# Mutating a minibinder against a D-alanyl-D-alanine carboxypeptidase family protein

The target is a D-alanyl-D-alanine carboxypeptidase family protein from Eubacteriales.

Target sequence: MYPTITSSFRTAEDQQDILESKYEHYQKIGYSDKKAKAYAEEWVAMPGTSEHELGLCVDIASGDSRVTNQEVWDWLAKNSYKYGFIERYTAEKQDITGIIPEEWHYRYVGEKAAKEMYENGLCLEEYLQKAS

Starting binder: SLEAEMAVLALVAEFREGPGDIEEARRALERIRPLLESDEEFADVLRSFLAYMERNGVTLTPEYRRAIEEEIRELQ

All structures and binding outcomes here are computed predictions, not measurements.

1. Does E5->Y leave the binder binding better or worse than the starting design, our first baseline? Result: Far worse, by prediction. In the binder's first helix, E5 lies against target T4 and I5. Tyrosine trades T4 for P3 and hydrogen bonds to the I5 backbone, but the pose shifts, and binder M6, L9 and Y52 lose target I60, S7 and F9, respectively. The ring seems hard to accommodate.

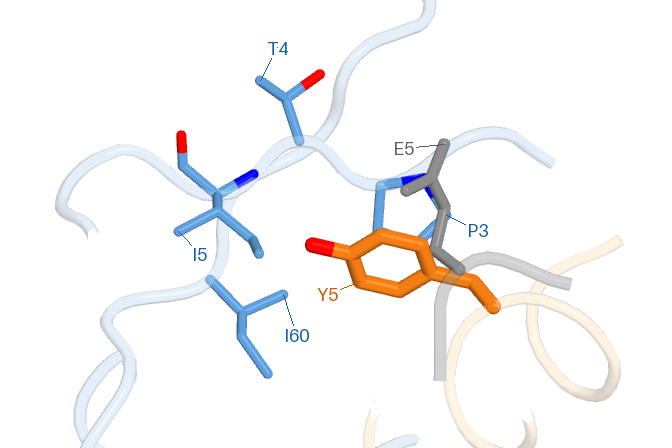
E5->Y near target P3, T4, I5 and I60, with the old side chain gray, the new one orange and the target's residues blue. In every panel, a dashed line is a polar contact in that particular model; a bond that most other predictions lack is treated as absent in the text.

2. Does L35->A push affinity up or down? Result: Down, in the model. L35, in the second helix, rests against target K82 and Y83. Alanine holds neither, probably for lack of reach, and binder A10 also loses Y83.

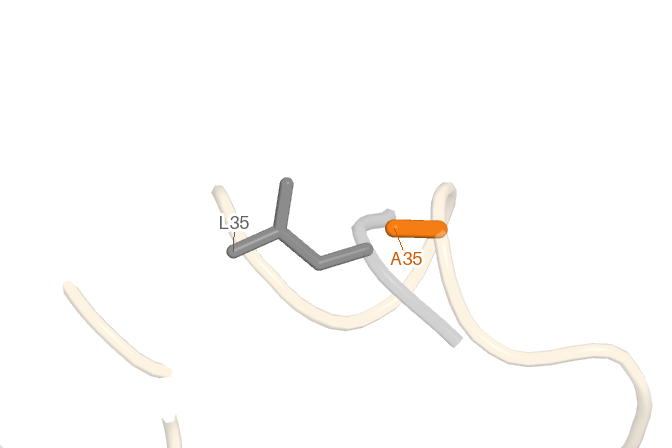
L35->A, with the old binder laid onto the new pose and no target residue near enough to draw.

3. After L35->I, does binding go down? Result: Yes, it is predicted to fall. Isoleucine keeps target Y83 but loses K82, although binder A13 picks up target F9. It is as greasy as leucine but branches nearer the backbone, so shape appears to matter.

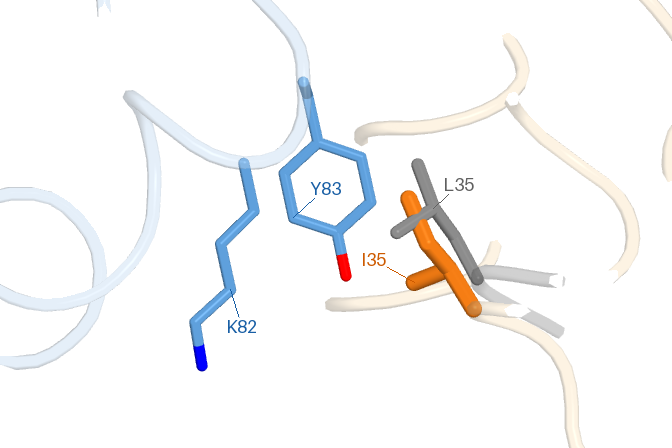
L35->I beside target K82 and Y83.

4. Is binding better or worse with E5->Q? Result: Neither; predicted binding is about equal. Glutamine preserves the contacts with target T4 and I5 and adds hydrogen bonds to the P3 and I5 backbone. Those bring no clear gain, and the negative charge looks dispensable. The baseline keeps E5.

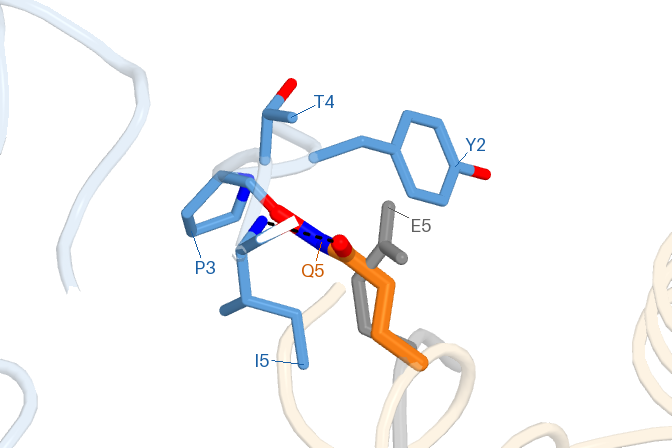
E5->Q beside target Y2, P3, T4 and I5.

5. Which way do E5->M and L35->F together move affinity? Result: Far down, as computed. The model cannot place this candidate with confidence, so there are no reliable contacts to compare with those of E5 (target T4, I5) and L35 (target K82, Y83). Either mutation, or both, could be responsible.

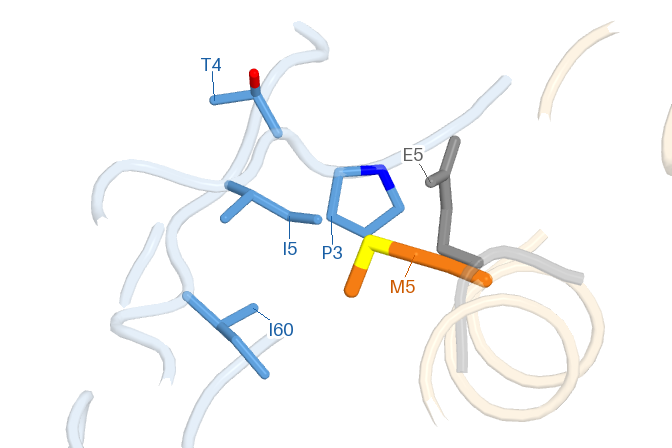
E5->M with target P3, T4, I5 and I60.

6. Does binding drop after L2->D? Result: Yes, the predicted drop is large. Near the start of the first helix, aspartate still meets target P3 and W75, as leucine does, but binder M6 loses target I60. A charged group is probably a poor partner for these largely nonpolar rings.

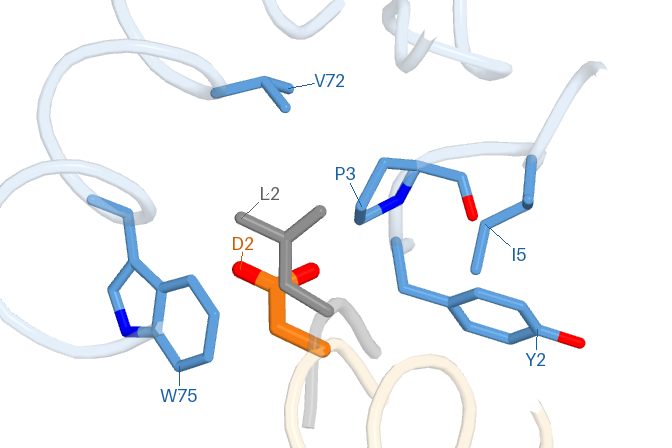
L2->D among target Y2, P3, I5, V72 and W75.

7. Does R31->Y leave binding better or worse than the baseline? Result: Better, by prediction. From the second helix, arginine only grazes target E111. Tyrosine settles against Y83 and E111 and hydrogen bonds to Y108 and the Y83 backbone, while binder L2 gains target I5. A ring with a polar tip seems well matched to this partly aromatic, partly polar patch. This candidate becomes the baseline.

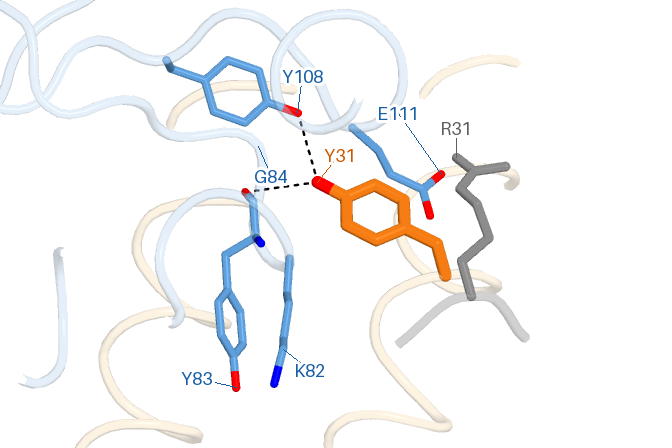
R31->Y with target K82, Y83, G84, Y108 and E111.

8. Do S1->G and E14->V push affinity up or down? Result: Up, in the model. The binder's first residue only brushes the target's N-terminus, before and after. In the first helix, valine gives up glutamate's hydrogen bond to target Y108 but stays against that residue, whose ring may suit a nonpolar neighbor. Binder L9 gains target I60, and L2 loses I5. Neither mutation can be credited alone, and both join the baseline.

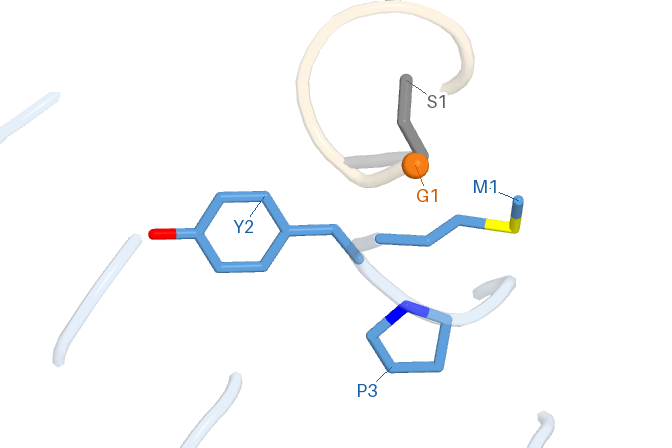
S1->G near target M1, Y2 and P3.

9. After E17->Q, does binding go down? Result: No, it is predicted to rise. E17, late in the first helix, has no lasting target contact, whereas glutamine lies against L56 and Y108. Shedding the charge plausibly lets it approach these hydrophobic side chains. Binder R16 also gains target F9 as Y52 loses it. Q17 is carried forward.

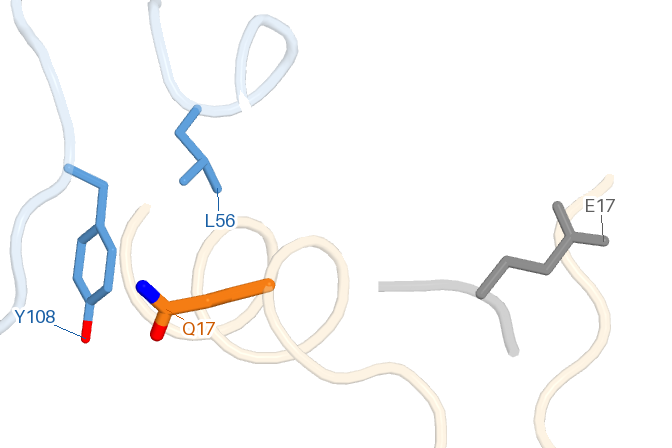
E17->Q near target L56 and Y108, with the old binder laid onto the new pose.

10. Is binding better or worse with A7->K? Result: Far worse, as computed. A7, in the first helix, only skims target Y83. Lysine presses against it, as does binder E3, and binder Y52 gains a hydrogen bond to target S7. However, binder A10 and Y31 both lose Y83, including Y31's bond to its backbone. The long side chain appears to displace more useful partners.

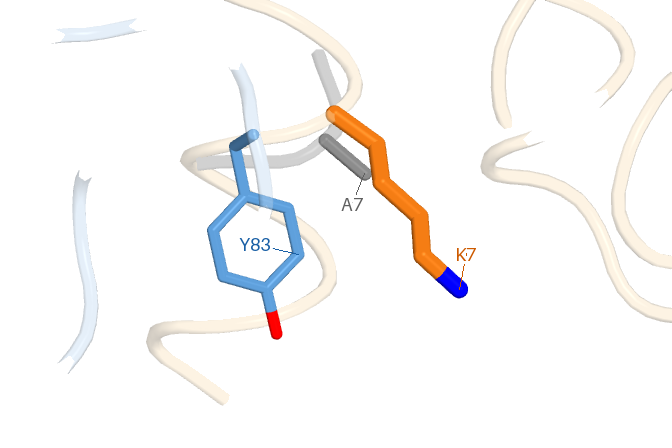
A7->K beside target Y83.

11. Which way does A13->Y move affinity? Result: Far down, by prediction. This first-helix alanine touches target Y108. Tyrosine adds F9, G55, L56 and F85, plus a hydrogen bond to the G55 backbone. The extra contacts do not explain the loss, though the ring may crowd a space better suited to a methyl group.

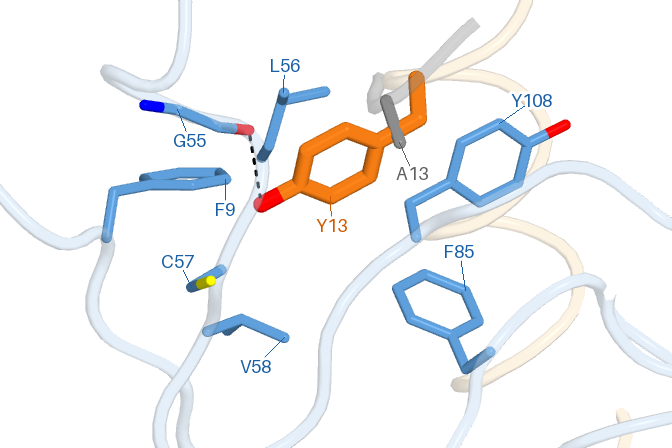
A13->Y among target F9, G55, L56, C57, V58, F85 and Y108.

12. Does binding fall after L9->M? Result: Yes, it falls in the model. From the middle of the first helix, leucine contacts target S7, F9, I60 and F85. Methionine keeps the hydrophobic three and swaps S7 for I5. The change is subtle, but branched leucine may fill this hollow better than a flexible chain.

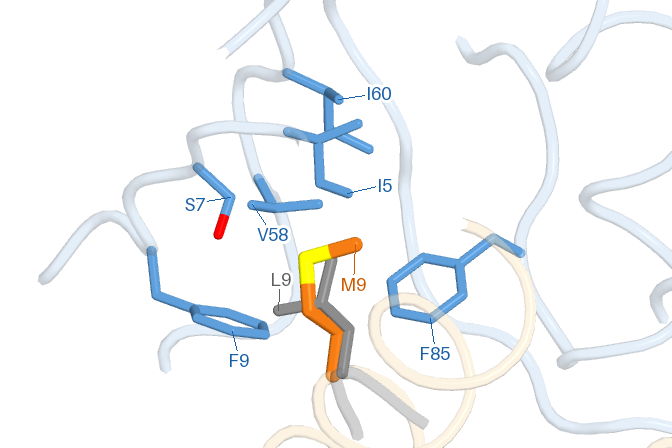
L9->M among target I5, S7, F9, V58, I60 and F85.

13. Do Q17->R and Y31->F leave binding better or worse? Result: Neither; the prediction is about level. Arginine retains target L56 and Y108 and adds a hydrogen bond to the V109 backbone. Phenylalanine stays against Y83 and E111 but lacks both of tyrosine's hydrogen bonds. The effects may cancel, or both may be small. The baseline stands.

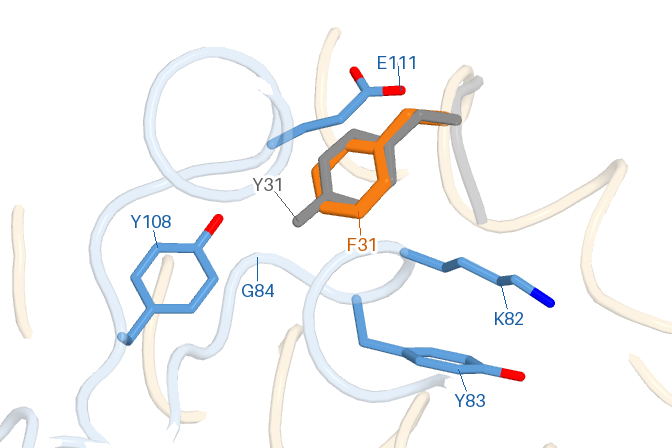
Y31->F with target K82, Y83, G84, Y108 and E111.

14. Does V12->M push affinity up or down? Result: Sharply down, as computed. Both side chains reach target F9 from the first helix, but with methionine, binder M6 loses target I60 and Q17 loses L56. The longer chain may disturb how the whole helix sits.

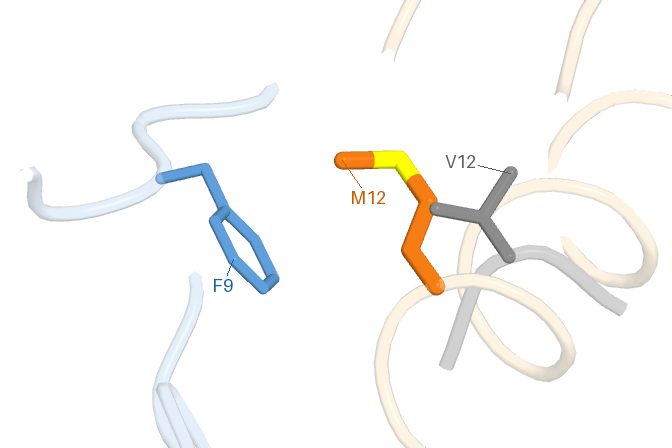
V12->M beside target F9.

15. After Y31->K, does binding go down? Result: Yes, steeply, by prediction. Lysine forms a salt bridge with target E111, and binder L9 gains target V58, but tyrosine's contact with Y83 and both its hydrogen bonds vanish. Like the original arginine, lysine suggests that a positive charge cannot replace the ring.

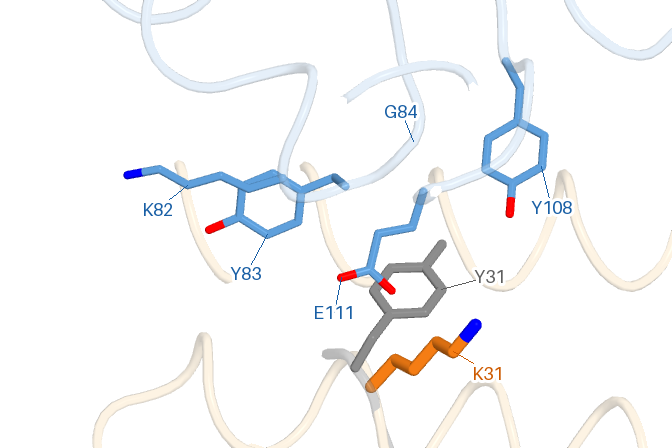
Y31->K with target K82, Y83, G84, Y108 and E111.

16. Is binding better or worse with E5->R? Result: Far worse, in the model. Arginine leaves target T4 and I5 and only brushes P3. Binder Y31 loses its hydrogen bond to target Y108, though E3 gains Y83. Given the tyrosine and glutamine results, this site seems to prefer something of glutamate's size.

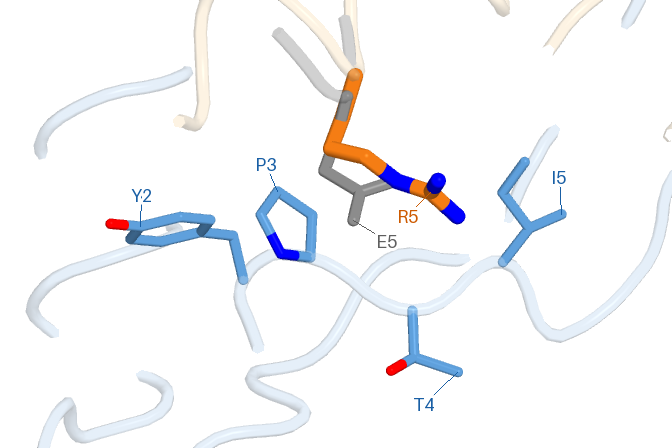
E5->R near target Y2, P3, T4 and I5.

17. Which way does L35->I move affinity on the current baseline? Result: Down, by prediction, as it did before. This time isoleucine keeps both target K82 and Y83, so a missing contact cannot be the explanation. Leucine probably just fits them more closely.

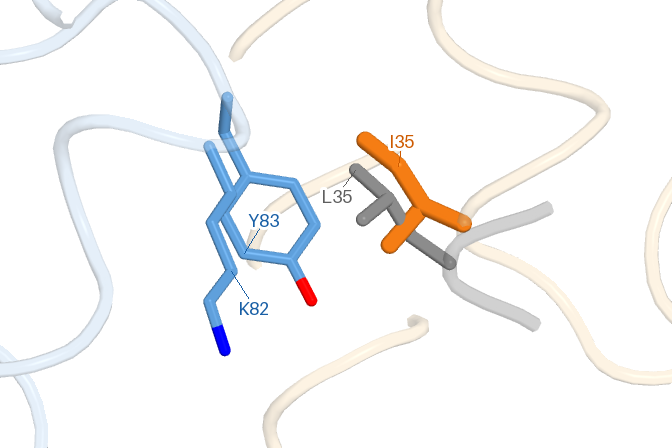
L35->I on the current baseline, beside target K82 and Y83.

18. Does binding drop after Y31->D and L35->F? Result: Yes, the computed drop is large. Aspartate loses tyrosine's hydrogen bonds and its hold on target Y83, and only grazes the like-charged E111. Phenylalanine retains leucine's contacts with K82 and Y83. Binder A10 loses Y83 while E3 gains it. Removing the ring at 31 is a plausible cause, but neither mutation is tested alone.

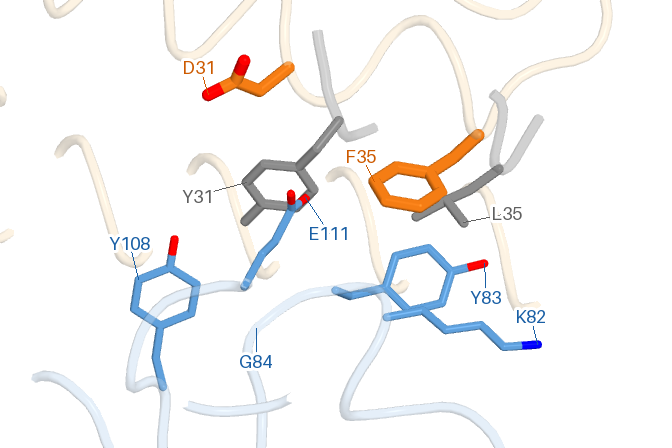
Y31->D and L35->F with target K82, Y83, G84, Y108 and E111.

The best design is candidate 9, which carries S1->G, E14->V, E17->Q and R31->Y. Its interface is modelled with confidence, and it is predicted to bind far better than the start.

Final binder: GLEAEMAVLALVAVFRQGPGDIEEARRALEYIRPLLESDEEFADVLRSFLAYMERNGVTLTPEYRRAIEEEIRELQ

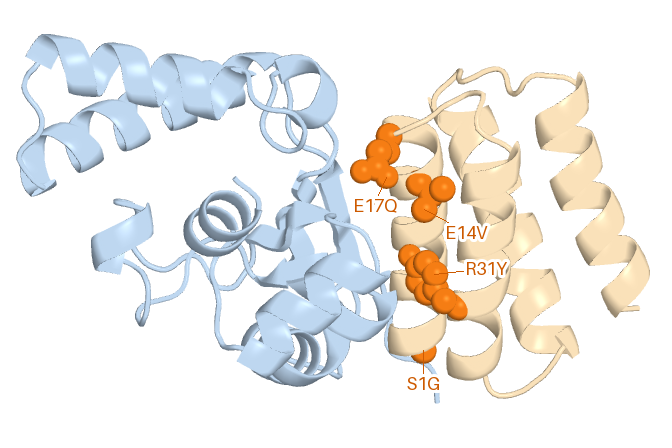
The final complex, with the target pale blue, the binder pale orange and the side chains that differ from the start as orange spheres.

For this target, the predictions favor a closely fitted, mostly hydrophobic first helix. Binder L2 covers target W75, M6 (never varied) meets I60, W75, L76, Y83 and F85, and L9 meets S7, F9, I60 and F85. They favor small residues at binder 7 and 13, compact valine at 12, and glutamate or glutamine at 5. Near target Y108, they prefer glutamine to glutamate at binder 17, and valine at 14, though that is tested only alongside G1.

On the second helix, they favor tyrosine at 31, against target Y83 and E111, and leucine at 35, against K82 and Y83. Phenylalanine at 31 holds level when paired with R17.

The predictions argue against aspartate at 2, tyrosine or arginine at 5, bulk at 7, 12 or 13, methionine at 9, a charged residue in place of the ring at 31, and alanine or isoleucine at 35. Extra contacts alone do not ensure better predicted binding, especially when they come at the expense of existing ones.